# A nanobody against a dinitrogenase iron-molybdenum cofactor biosynthesis protein

The starting design was a 113-residue nanobody that lay along a helix of its target, a dinitrogenase iron-molybdenum cofactor biosynthesis protein from the Terrabacteria group. Every structure here is a model, and every verdict on binding is a prediction drawn from the modeled interface, not a measurement.

Target sequence: MRIAIPVQNNTKDTKVSTSFGRSPYFLIFDIKENVTQYIVNTAKDAQGGAGIKASQIIIDNKADVVITPQCGNNAYEVLKEAGIEVLESKGDIVEKNIIYYQNQKLNSLTDVHAGFHGAK

Starting nanobody: QVQLQESGGGLVQPGGSLRLSCAASGTISNIFLMGWYRQAPGKERELVASISLSGYSAYAESVEGRFTISRDNVKNTLYLQMNSLKPEDTAMYYCRDSSGSSWGQGTQVTVSS

Co-folded model of the target and the binder:
């Protein structure tokens, strides 16, 4: 199980980013291997389609789950088509969001931001 | 990879308390996720409580407010303080780290009048 989270920087006290597609980094946590990686989000500077490009980066890093405060509709569809679960973060503390995932305390992003109303 | 050994189970009356221990064969100070699971007869194992490296915790709804998970990274031990015990808490209890390599024998908790 590999969890992907958009984050503001590449330090262990980093916070969840409010932007998915233009997040500076993605944190990838492999639960089984107990390994954290920080991936530079090269999509953050894209002229367009940053969310779709960021979704491909998540897919290429073999994430099973994305935990994010928001996600554009096109990015969501790319992730869903790849079989990646997309959950809404609660607060900006990375460790809390991971423990909430483990205990099934996070809601699906579509349950909270139906249609285009929650997209960025 | 660490090996985990559960202890502290027993027979207790409803409303009573127990403290379960999970002794690790090595250091747990670098293990991000640890948790307690339980399995009642004829049921699947369920996650009861989880704790992160920094001490953030979460609980199954059925035990929230009654159980407290904690970890001692110096003693390499995980704990479950179980208060206000109910007959439905009767189960075999297991500890597990995030690697999840194998289950131990567990420790039996029986809550009976």
């Amino acid at each position: 199980m590999r969890i992907a989270i958009p984050v503001q920087n590449n330090t262990k006290d980093t916070k969840v980013s409010t932007s998915f597609g233009r997040s500076p980094y993605f944190l990838i946590f492999d639960i089984k291997e107990n390994v954290t990686q920080y991936i530079v989000n090269t999509a953050k500077d894209a002229q367009g389609g940053a969310g779709i490009k960021a979704s491909q980066i998540i897919i290429d890093n073999k994430a099973d789950v994305v935990i994010t405060p928001q996600c554009g509709n096109n990015a969501y569809e790319v992730l869903k088509e790849a079989g990646i679960e997309v959950l809404e973060s609660k607060g900006d503390i990375v460790e809390k969001n991971i423990i909430y995932y483990q205990n099934q305390k996070l809601n699906s992003l579509t349950d909270v931001h139906a249609g285009f109303h929650g997209a960025k | 990879q660490v090996q985990l050994q559960e202890s502290g189970g027993g027979l207790v009356q409803p409303g009573g308390s127990l403290r379960l221990s999970c002794a690790a064969s090595g250091t747990i100070s670098n293990i991000f996720l640890m948790g307690w699971y339980r399995q009642a007869p004829g049921k699947e194992r369920e996650l009861v409580a989880s704790i992160s490296l920094s001490g953030y915790s979460a609980y199954a709804e059925s035990v929230e407010g009654r159980f407290t998970i904690s970890r001692d990274n110096v003693k390499n031990t995980l704990y479950l303080q179980m208060n206000s015990l109910k007959p439905e808490d009767t189960a075999m209890y297991y500890c597990r780290d995030s690697s999840g390599s194998s289950w131990g024998q567990g420790t039996q908790v029986t809550v009976s009048s």

Residues are numbered sequentially along each chain, without an antibody scheme, and belong to the nanobody unless marked as the target's.

CDR1 set Phe32 and Leu33 against a hydrophobic patch around target Phe29 and Ile98, while the backbones of Asn30 and Phe32 hydrogen-bonded to target Asn34. CDR2 followed the target helix from Glu95 to Asn103, and CDR3 met target Ile31 through Ser98. From the framework, Leu47 rested on target Gln102 and Asn103, and Glu64 formed a salt bridge with target Lys105. Each round altered the baseline, meaning the best design so far.

## The CDR loops and the target helices

Round 1 combined F32L and S54G. Phe32 had lain against target Phe29, Glu95 and Ile98, and Ser54 had bonded to target Glu95 through both backbone and side chain. Predicted binding improved, and both changes entered the baseline. Leu32 kept the ring's partners, while Gly54 kept only the backbone bond. The smaller residues may have seated more easily, though the contacts do not explain the gain.

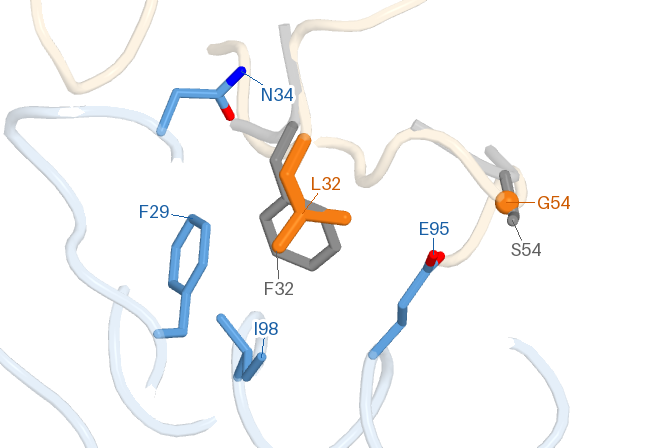
F32L and S54G beside target Phe29, Asn34, Glu95 and Ile98, with old side chains gray, new ones orange and target residues blue. Only one of the repeated predictions is pictured each time, with dashes for its possible hydrogen bonds; some don't hold up in repeat predictions, and the text doesn't count them.

Round 2 made S98D, G100S and S101T in CDR3. Ser98 by now only grazed target Ile31 and Gln102, and the other two had no lasting contact. The variant outperformed the baseline in silico, and all three changes were carried forward. Asp98 hydrogen-bonded to target Gln102, which Ser50 released, and Leu33 settled against target Ile31. A carboxylate is a good acceptor for a glutamine amide, making Asp98 the likeliest contributor, although it was not tested alone.

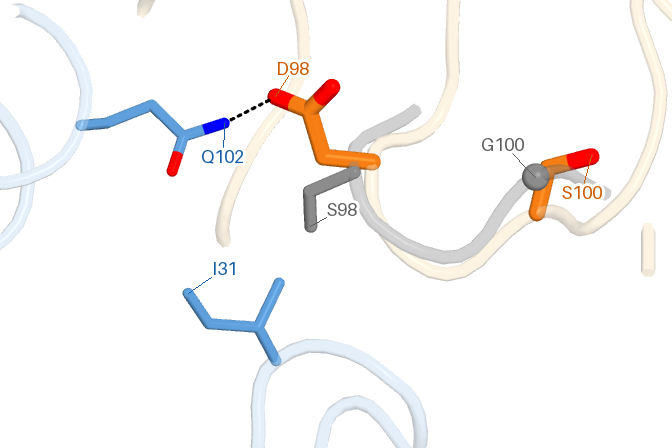
S98D and G100S with target Ile31 and Gln102.

Round 3 paired N30T with Y56V. Asn30 had supplied a backbone bond to target Asn34, and Tyr56 had covered target Ile93, Glu95 and Lys96. Predicted binding fell sharply. The variant could not be placed reliably, perhaps because valine is too short to span the surface under the ring.

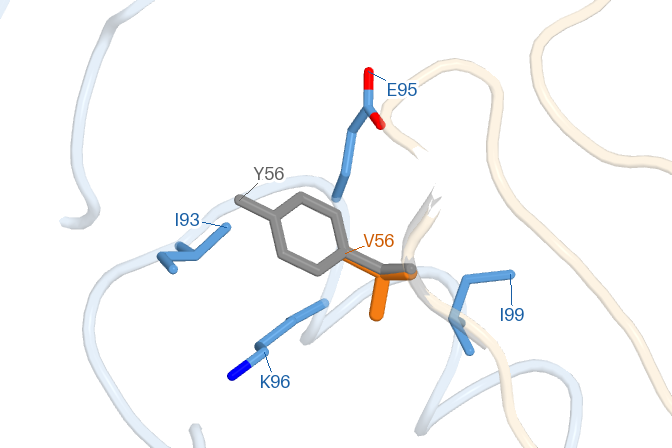
Y56V overlaid on the baseline pose, with target Ile93, Glu95, Lys96 and Ile99.

Round 4 introduced L33H, G55F and S57P. Leu33 had nestled among target Phe29, Ile31, Ile98 and Ile99, whereas Gly55 and Ser57 merely brushed the helix. This design badly underperformed in silico and gave no dependable model. A polar imidazole probably suited the greasy patch poorly, and the other changes may have distorted CDR2.

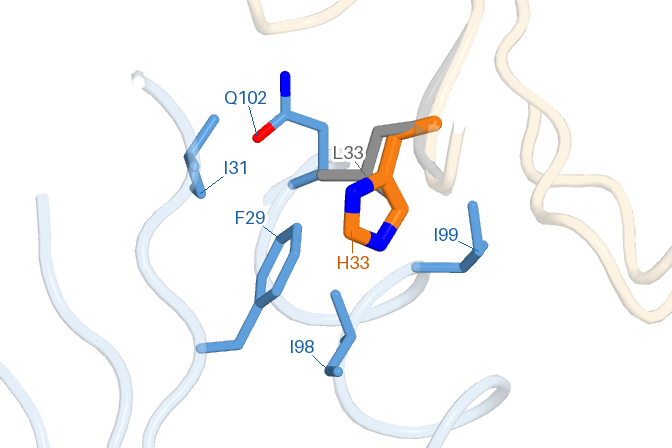
L33H on the baseline pose, among target Phe29, Ile31, Ile98 and Ile99.

Round 5 tried L53G, A58Y and D98S. Leu53 had skimmed target Glu95, Ala58 had rested on target Asn103, and Asp98 had bonded to target Gln102. Predicted binding was greatly reduced. The nanobody shifted, with Tyr58 against target Gln102 and both CDR1 backbone bonds to target Asn34 broken. The ring may not have fitted where a methyl group had.

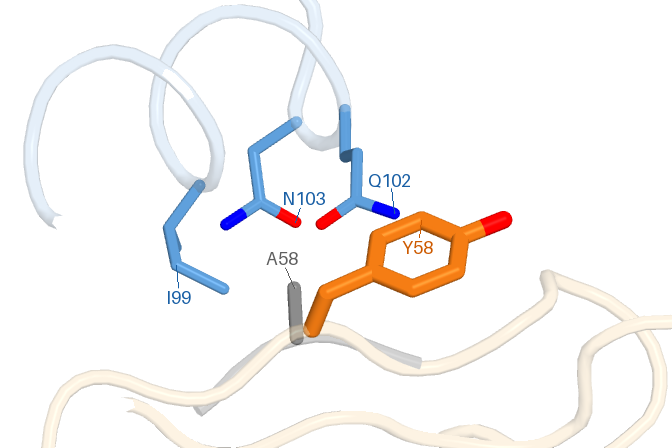
A58Y with target Ile99, Gln102 and Asn103, the old binder overlaid on the new pose.

## Along the helix and around target Lys32

Round 6 brought together S52F, A58N and S99V. Ser52 had bonded to target Glu95 and touched target Ile99, Ala58 had met target Asn103, and Ser99 had leaned on target Lys32. The variant fell far short in silico, and its placement was uncertain. Phenylalanine lacks serine's hydroxyl and plausibly crowded the helix.

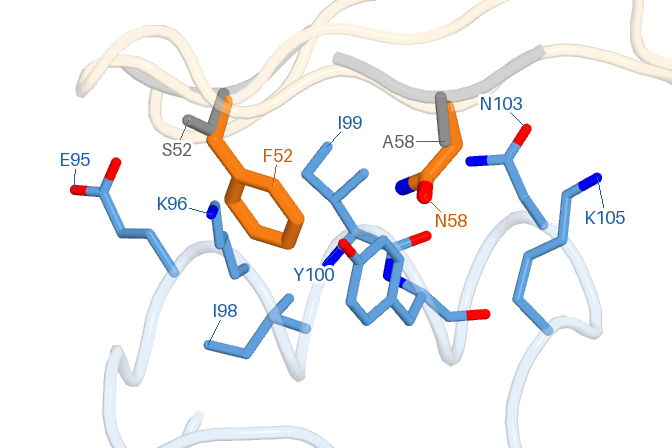
S52F and A58N on the baseline pose, near target Glu95, Ile99 and Asn103.

Round 7 made G54S, A58G and D98S, at positions that had contacted target Glu95, Asn103 and Gln102, respectively. A large drop in predicted binding followed. Ser54 regained its side-chain bond, but Gly58 hardly reached the helix, Ser98 made no bond to target Gln102, and Tyr59 lost its backbone bond to target Lys105. These losses apparently outweighed the restored bond.

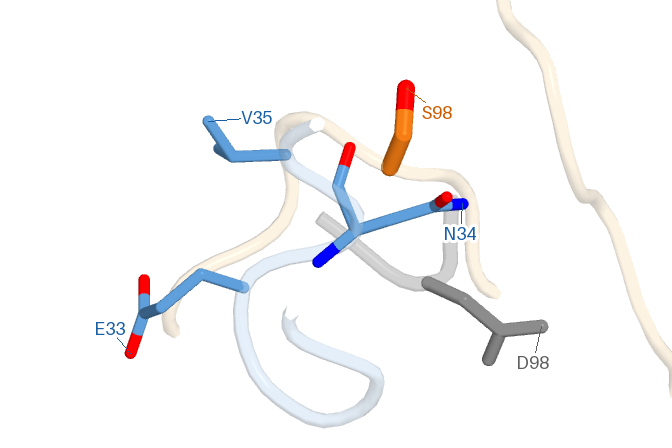
D98S near target Glu33, Asn34 and Val35, the old binder overlaid on the new pose.

Round 8 combined S52R, G55F and D98R. Ser52 and Asp98 had bonded to target Glu95 and Gln102, and Gly55 had grazed target Glu95. Predicted binding was much reduced, and no trustworthy complex emerged. Arginine can pair with glutamate, but it may have been too long for a site that serine already reached.

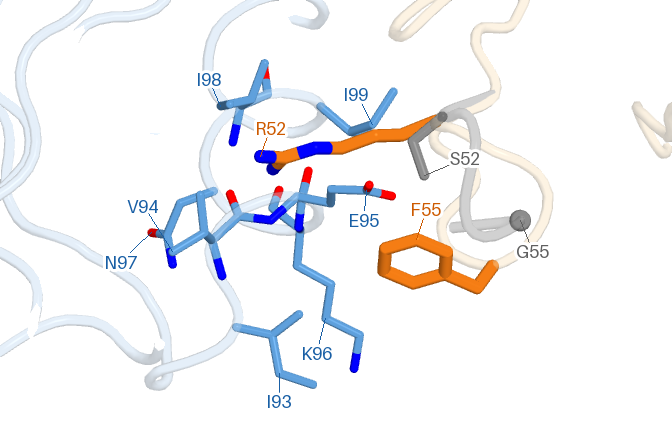
S52R and G55F on the baseline pose, along target residues Ile93 to Ile99.

Round 9 tested N30Y, G54R and S99D. The backbones of Asn30 and Gly54 had bonded to target Asn34 and Glu95, and Ser99 had touched target Lys32. The design strongly underperformed in silico. With no reliable model, the cause was unclear, but offering opposite charges to the target's glutamate and lysine was not enough.

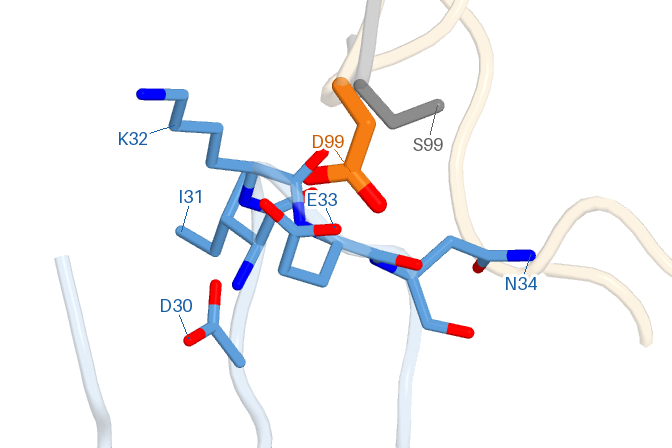
S99D on the baseline pose, beside target residues Asp30 to Asn34.

Round 10 introduced I31L, I51E and D98L. Ile31 and Ile51 had only brushed target Asn34 and Ile99, while Asp98 had bonded to target Gln102. Predicted binding dropped steeply, and the position on the target was left unresolved. Leucine cannot make aspartate's bond, and a charge at 51, which usually faces the nanobody core, may have unsettled CDR2.

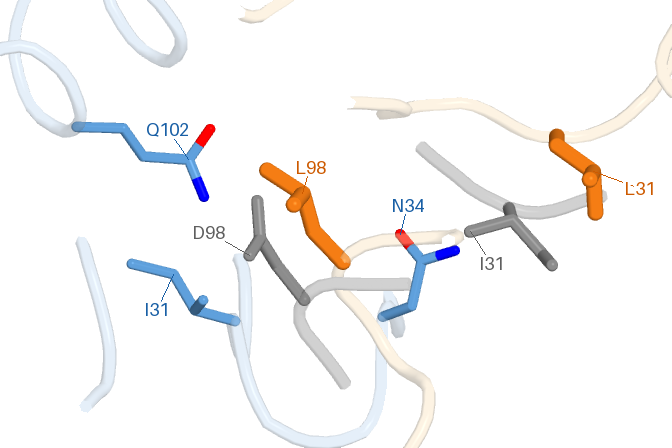
D98L and I31L with target Ile31, Asn34 and Gln102.

Round 11 paired I31H with S99W, replacing a faint contact with target Asn34 and a firmer one with target Lys32. The pair performed far below the baseline in silico. The nanobody moved, Trp99 lay against target Lys12, and His31 grazed the same lysine. CDR1 lost its backbone bonds to target Asn34, suggesting that the original pose could not accommodate the new rings.

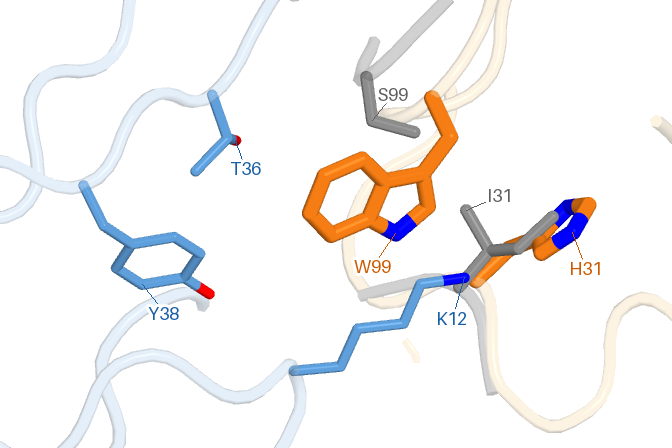
S99W and I31H near target Lys12, Thr36 and Tyr38, the old binder overlaid on the new pose.

## Target Asn103 and the hydrophobic patch

Round 12 made S50R and A58M, where both old residues had contacted target Asn103, Ser50 by a hydrogen bond. Predicted binding was heavily reduced. Arg50 kept that bond and added one to the backbone of target Gln102, while Met58 spread over target Ile99, Tyr100, Asn103 and Lys105. However, Leu33 left target Phe29 and Ile31. The longer side chains may have gained contacts by levering CDR1 off its patch.

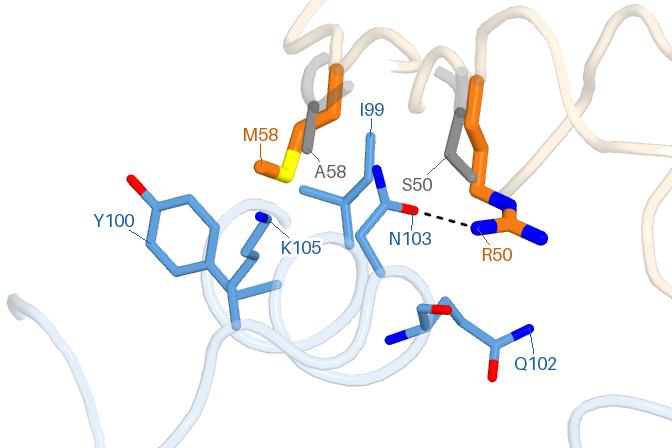
A58M and S50R with target Ile99, Tyr100, Gln102, Asn103 and Lys105.

Round 13 tried L33F, D98G and S100G. Leu33 had filled the hydrophobic patch, Asp98 had bonded to target Gln102, and Ser100 had no stable partner. In silico, the variant underperformed by a wide margin. In a shifted pose, Phe33 missed target Ile31 and bonded through its backbone to target Asn34, which Asn30 and Leu32 gave up. Either the larger ring or the loss of aspartate could have displaced the loop.

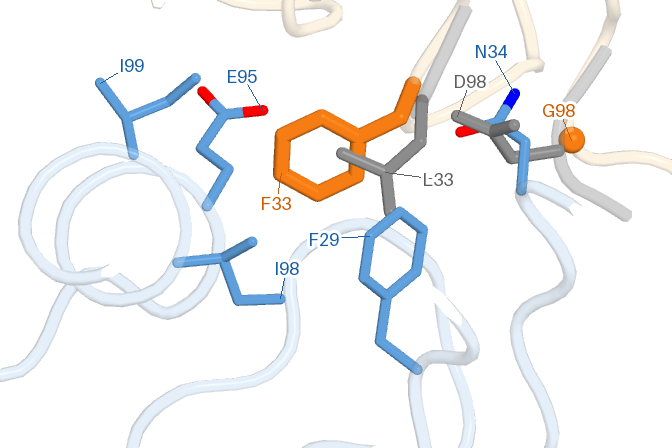
L33F and D98G with target Phe29, Asn34, Glu95, Ile98 and Ile99, the old binder overlaid on the new pose.

Round 14 combined L32Y and D98I. Leu32 had contacted target Phe29 and Asn34, and Asp98 had engaged target Gln102. Predicted binding declined severely. Tyr32 touched a broader surface and Ile98 lay against target Phe29 and Asn34, but Leu33 lost target Ile31 and Ile98. The new packing probably made a poor trade for that and the missing bond to target Gln102.

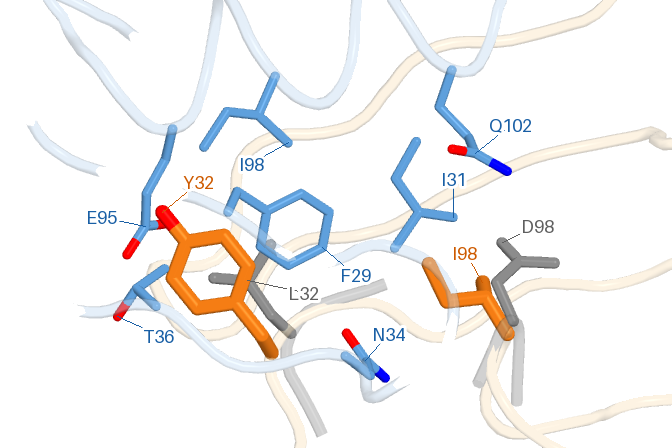
L32Y and D98I with target Phe29, Asn34, Thr36, Ile98 and Gln102.

Round 15 introduced N30Y, S50N and L53Y. Asn30 and Ser50 had bonded to target Asn34 and Asn103, and Leu53 had skimmed target Glu95. Predicted binding was reduced, though not drastically. The nanobody shifted: Tyr30 bonded to target Lys12 and Glu95, Asn50 bonded to target Gln102, and Tyr53 found no steady partner. The new bonds may have partly offset Leu32's departure from target Phe29 and Asn34.

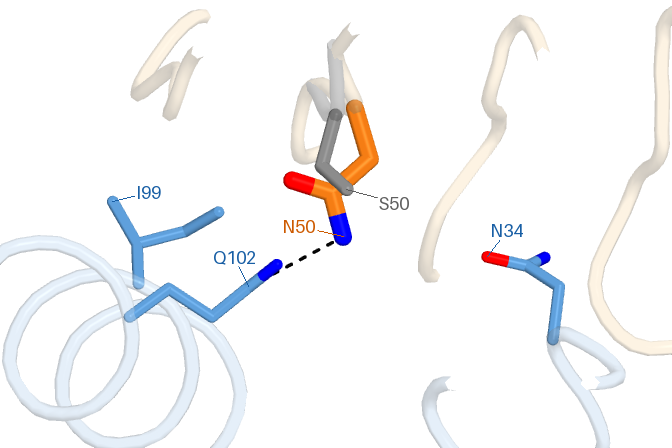
S50N with target Asn34, Ile99 and Gln102, the old binder overlaid on the new pose.

## The surface around target Glu95

Round 16 paired L32Y with Y56N. Leu32 had lain against target Phe29, and Tyr56 across target Ile93, Glu95 and Lys96. The design underperformed markedly in silico and had no credible placement. Tyr32 had still permitted a pose in round 14, so suspicion fell on the small, polar Asn56.

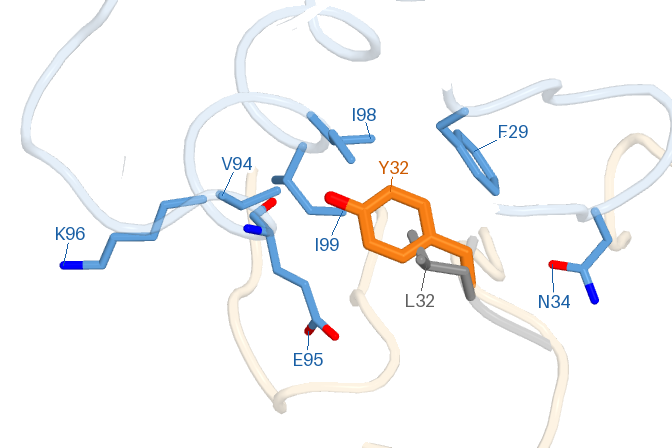
L32Y on the baseline pose, near target Phe29, Asn34, Glu95 and Ile98.

Round 17 made L53H and Y56I, altering a marginal contact with target Glu95 and the ring over target Ile93, Glu95 and Lys96. Predicted binding was far weaker, and the complex could not be modeled with confidence. Together with valine and asparagine, isoleucine suggested that position 56 needed a broad, flat side chain rather than hydrophobicity alone.

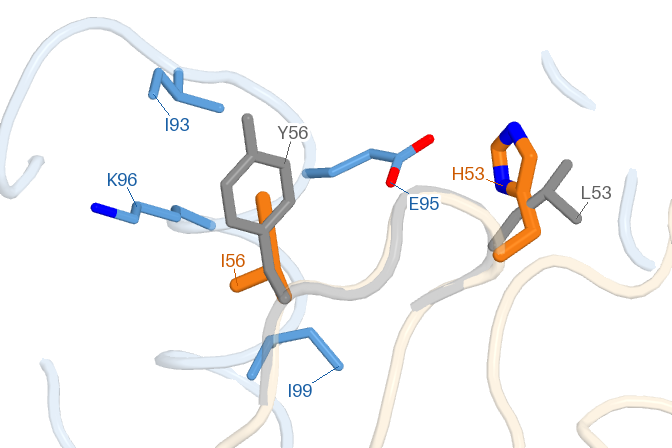
Y56I and L53H on the baseline pose, with target Ile93, Glu95, Lys96 and Ile99.

Round 18 tested S52T, G54R and D98N. Ser52 and Gly54 had bonded to target Glu95, and Asp98 to target Gln102. The loss in predicted binding was large. Thr52 preserved serine's contacts and Arg54 reached target Asp13, but Asn98 lay against target Ile31 without bonding to target Gln102. Asn30 and Leu32 also lost their backbone bonds, so even close chemical substitutes, alongside arginine, seemed to disturb the fit.

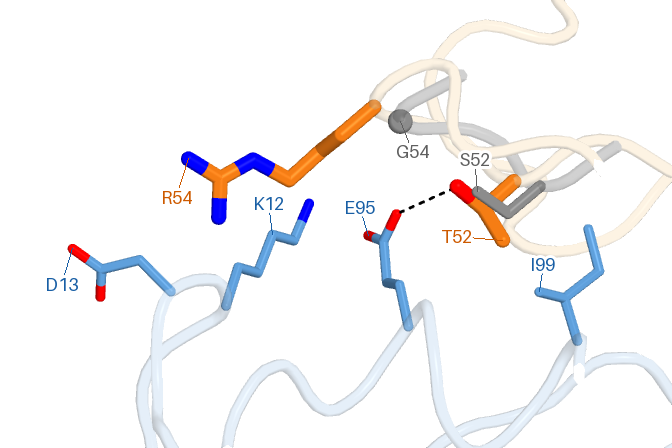
S52T and G54R with target Lys12, Asp13, Glu95 and Ile99.

Round 19 combined G54S and D98I, replacing the residues bonded to target Glu95 and Gln102. The variant greatly underperformed in silico. Ser54 added a side-chain bond to target Glu95, while Ile98 touched target Gln102 without bonding, and Leu33 lost target Ile31. The missing carboxylate was a plausible cause, although serine's share could not be separated.

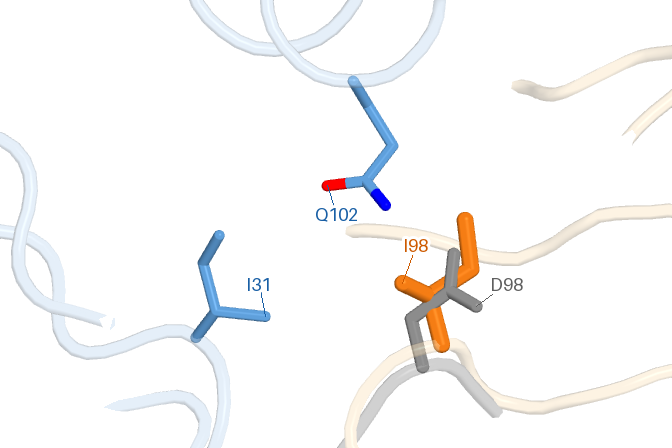
D98I with target Ile31 and Gln102.

## The interface as a whole

The best design was the baseline from round 2, carrying F32L, S54G, S98D, G100S and S101T. Its interface was modeled with confidence, and its predicted binding was far better than the starting design's.

Final nanobody: QVQLQESGGGLVQPGGSLRLSCAASGTISNILLMGWYRQAPGKERELVASISLGGYSAYAESVEGRFTISRDNVKNTLYLQMNSLKPEDTAMYYCRDDSSTSWGQGTQVTVSS

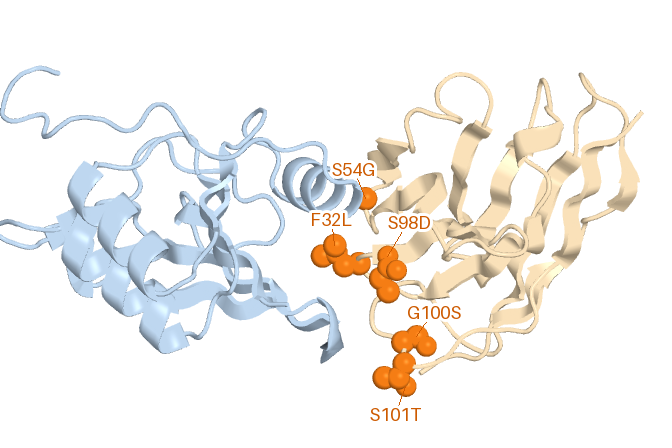
The final complex, with the target pale blue, the nanobody pale orange and side chains differing from the start as orange spheres.

Because changes always came in groups, each preference remains an inference. The predictions favored leucines at 32 and 33 on the target's hydrophobic patch, with the backbones of residues 30 and 32 bonded to target Asn34. Along the helix they favored small residues: Ser52 and Gly54 at target Glu95, and Ser50 and Ala58 at target Asn103. Tyr56 provided broad aromatic cover, Asp98 bonded to target Gln102, and Ser99 sat against target Lys32. Leu47, Tyr59 and Glu64 contacted the far end of the site but were never varied.

The predictions disfavored bulk at the small positions, removal of the ring at 56, and replacement of Asp98. Added contacts brought no predicted benefit when CDR1 lost its seat on the hydrophobic patch.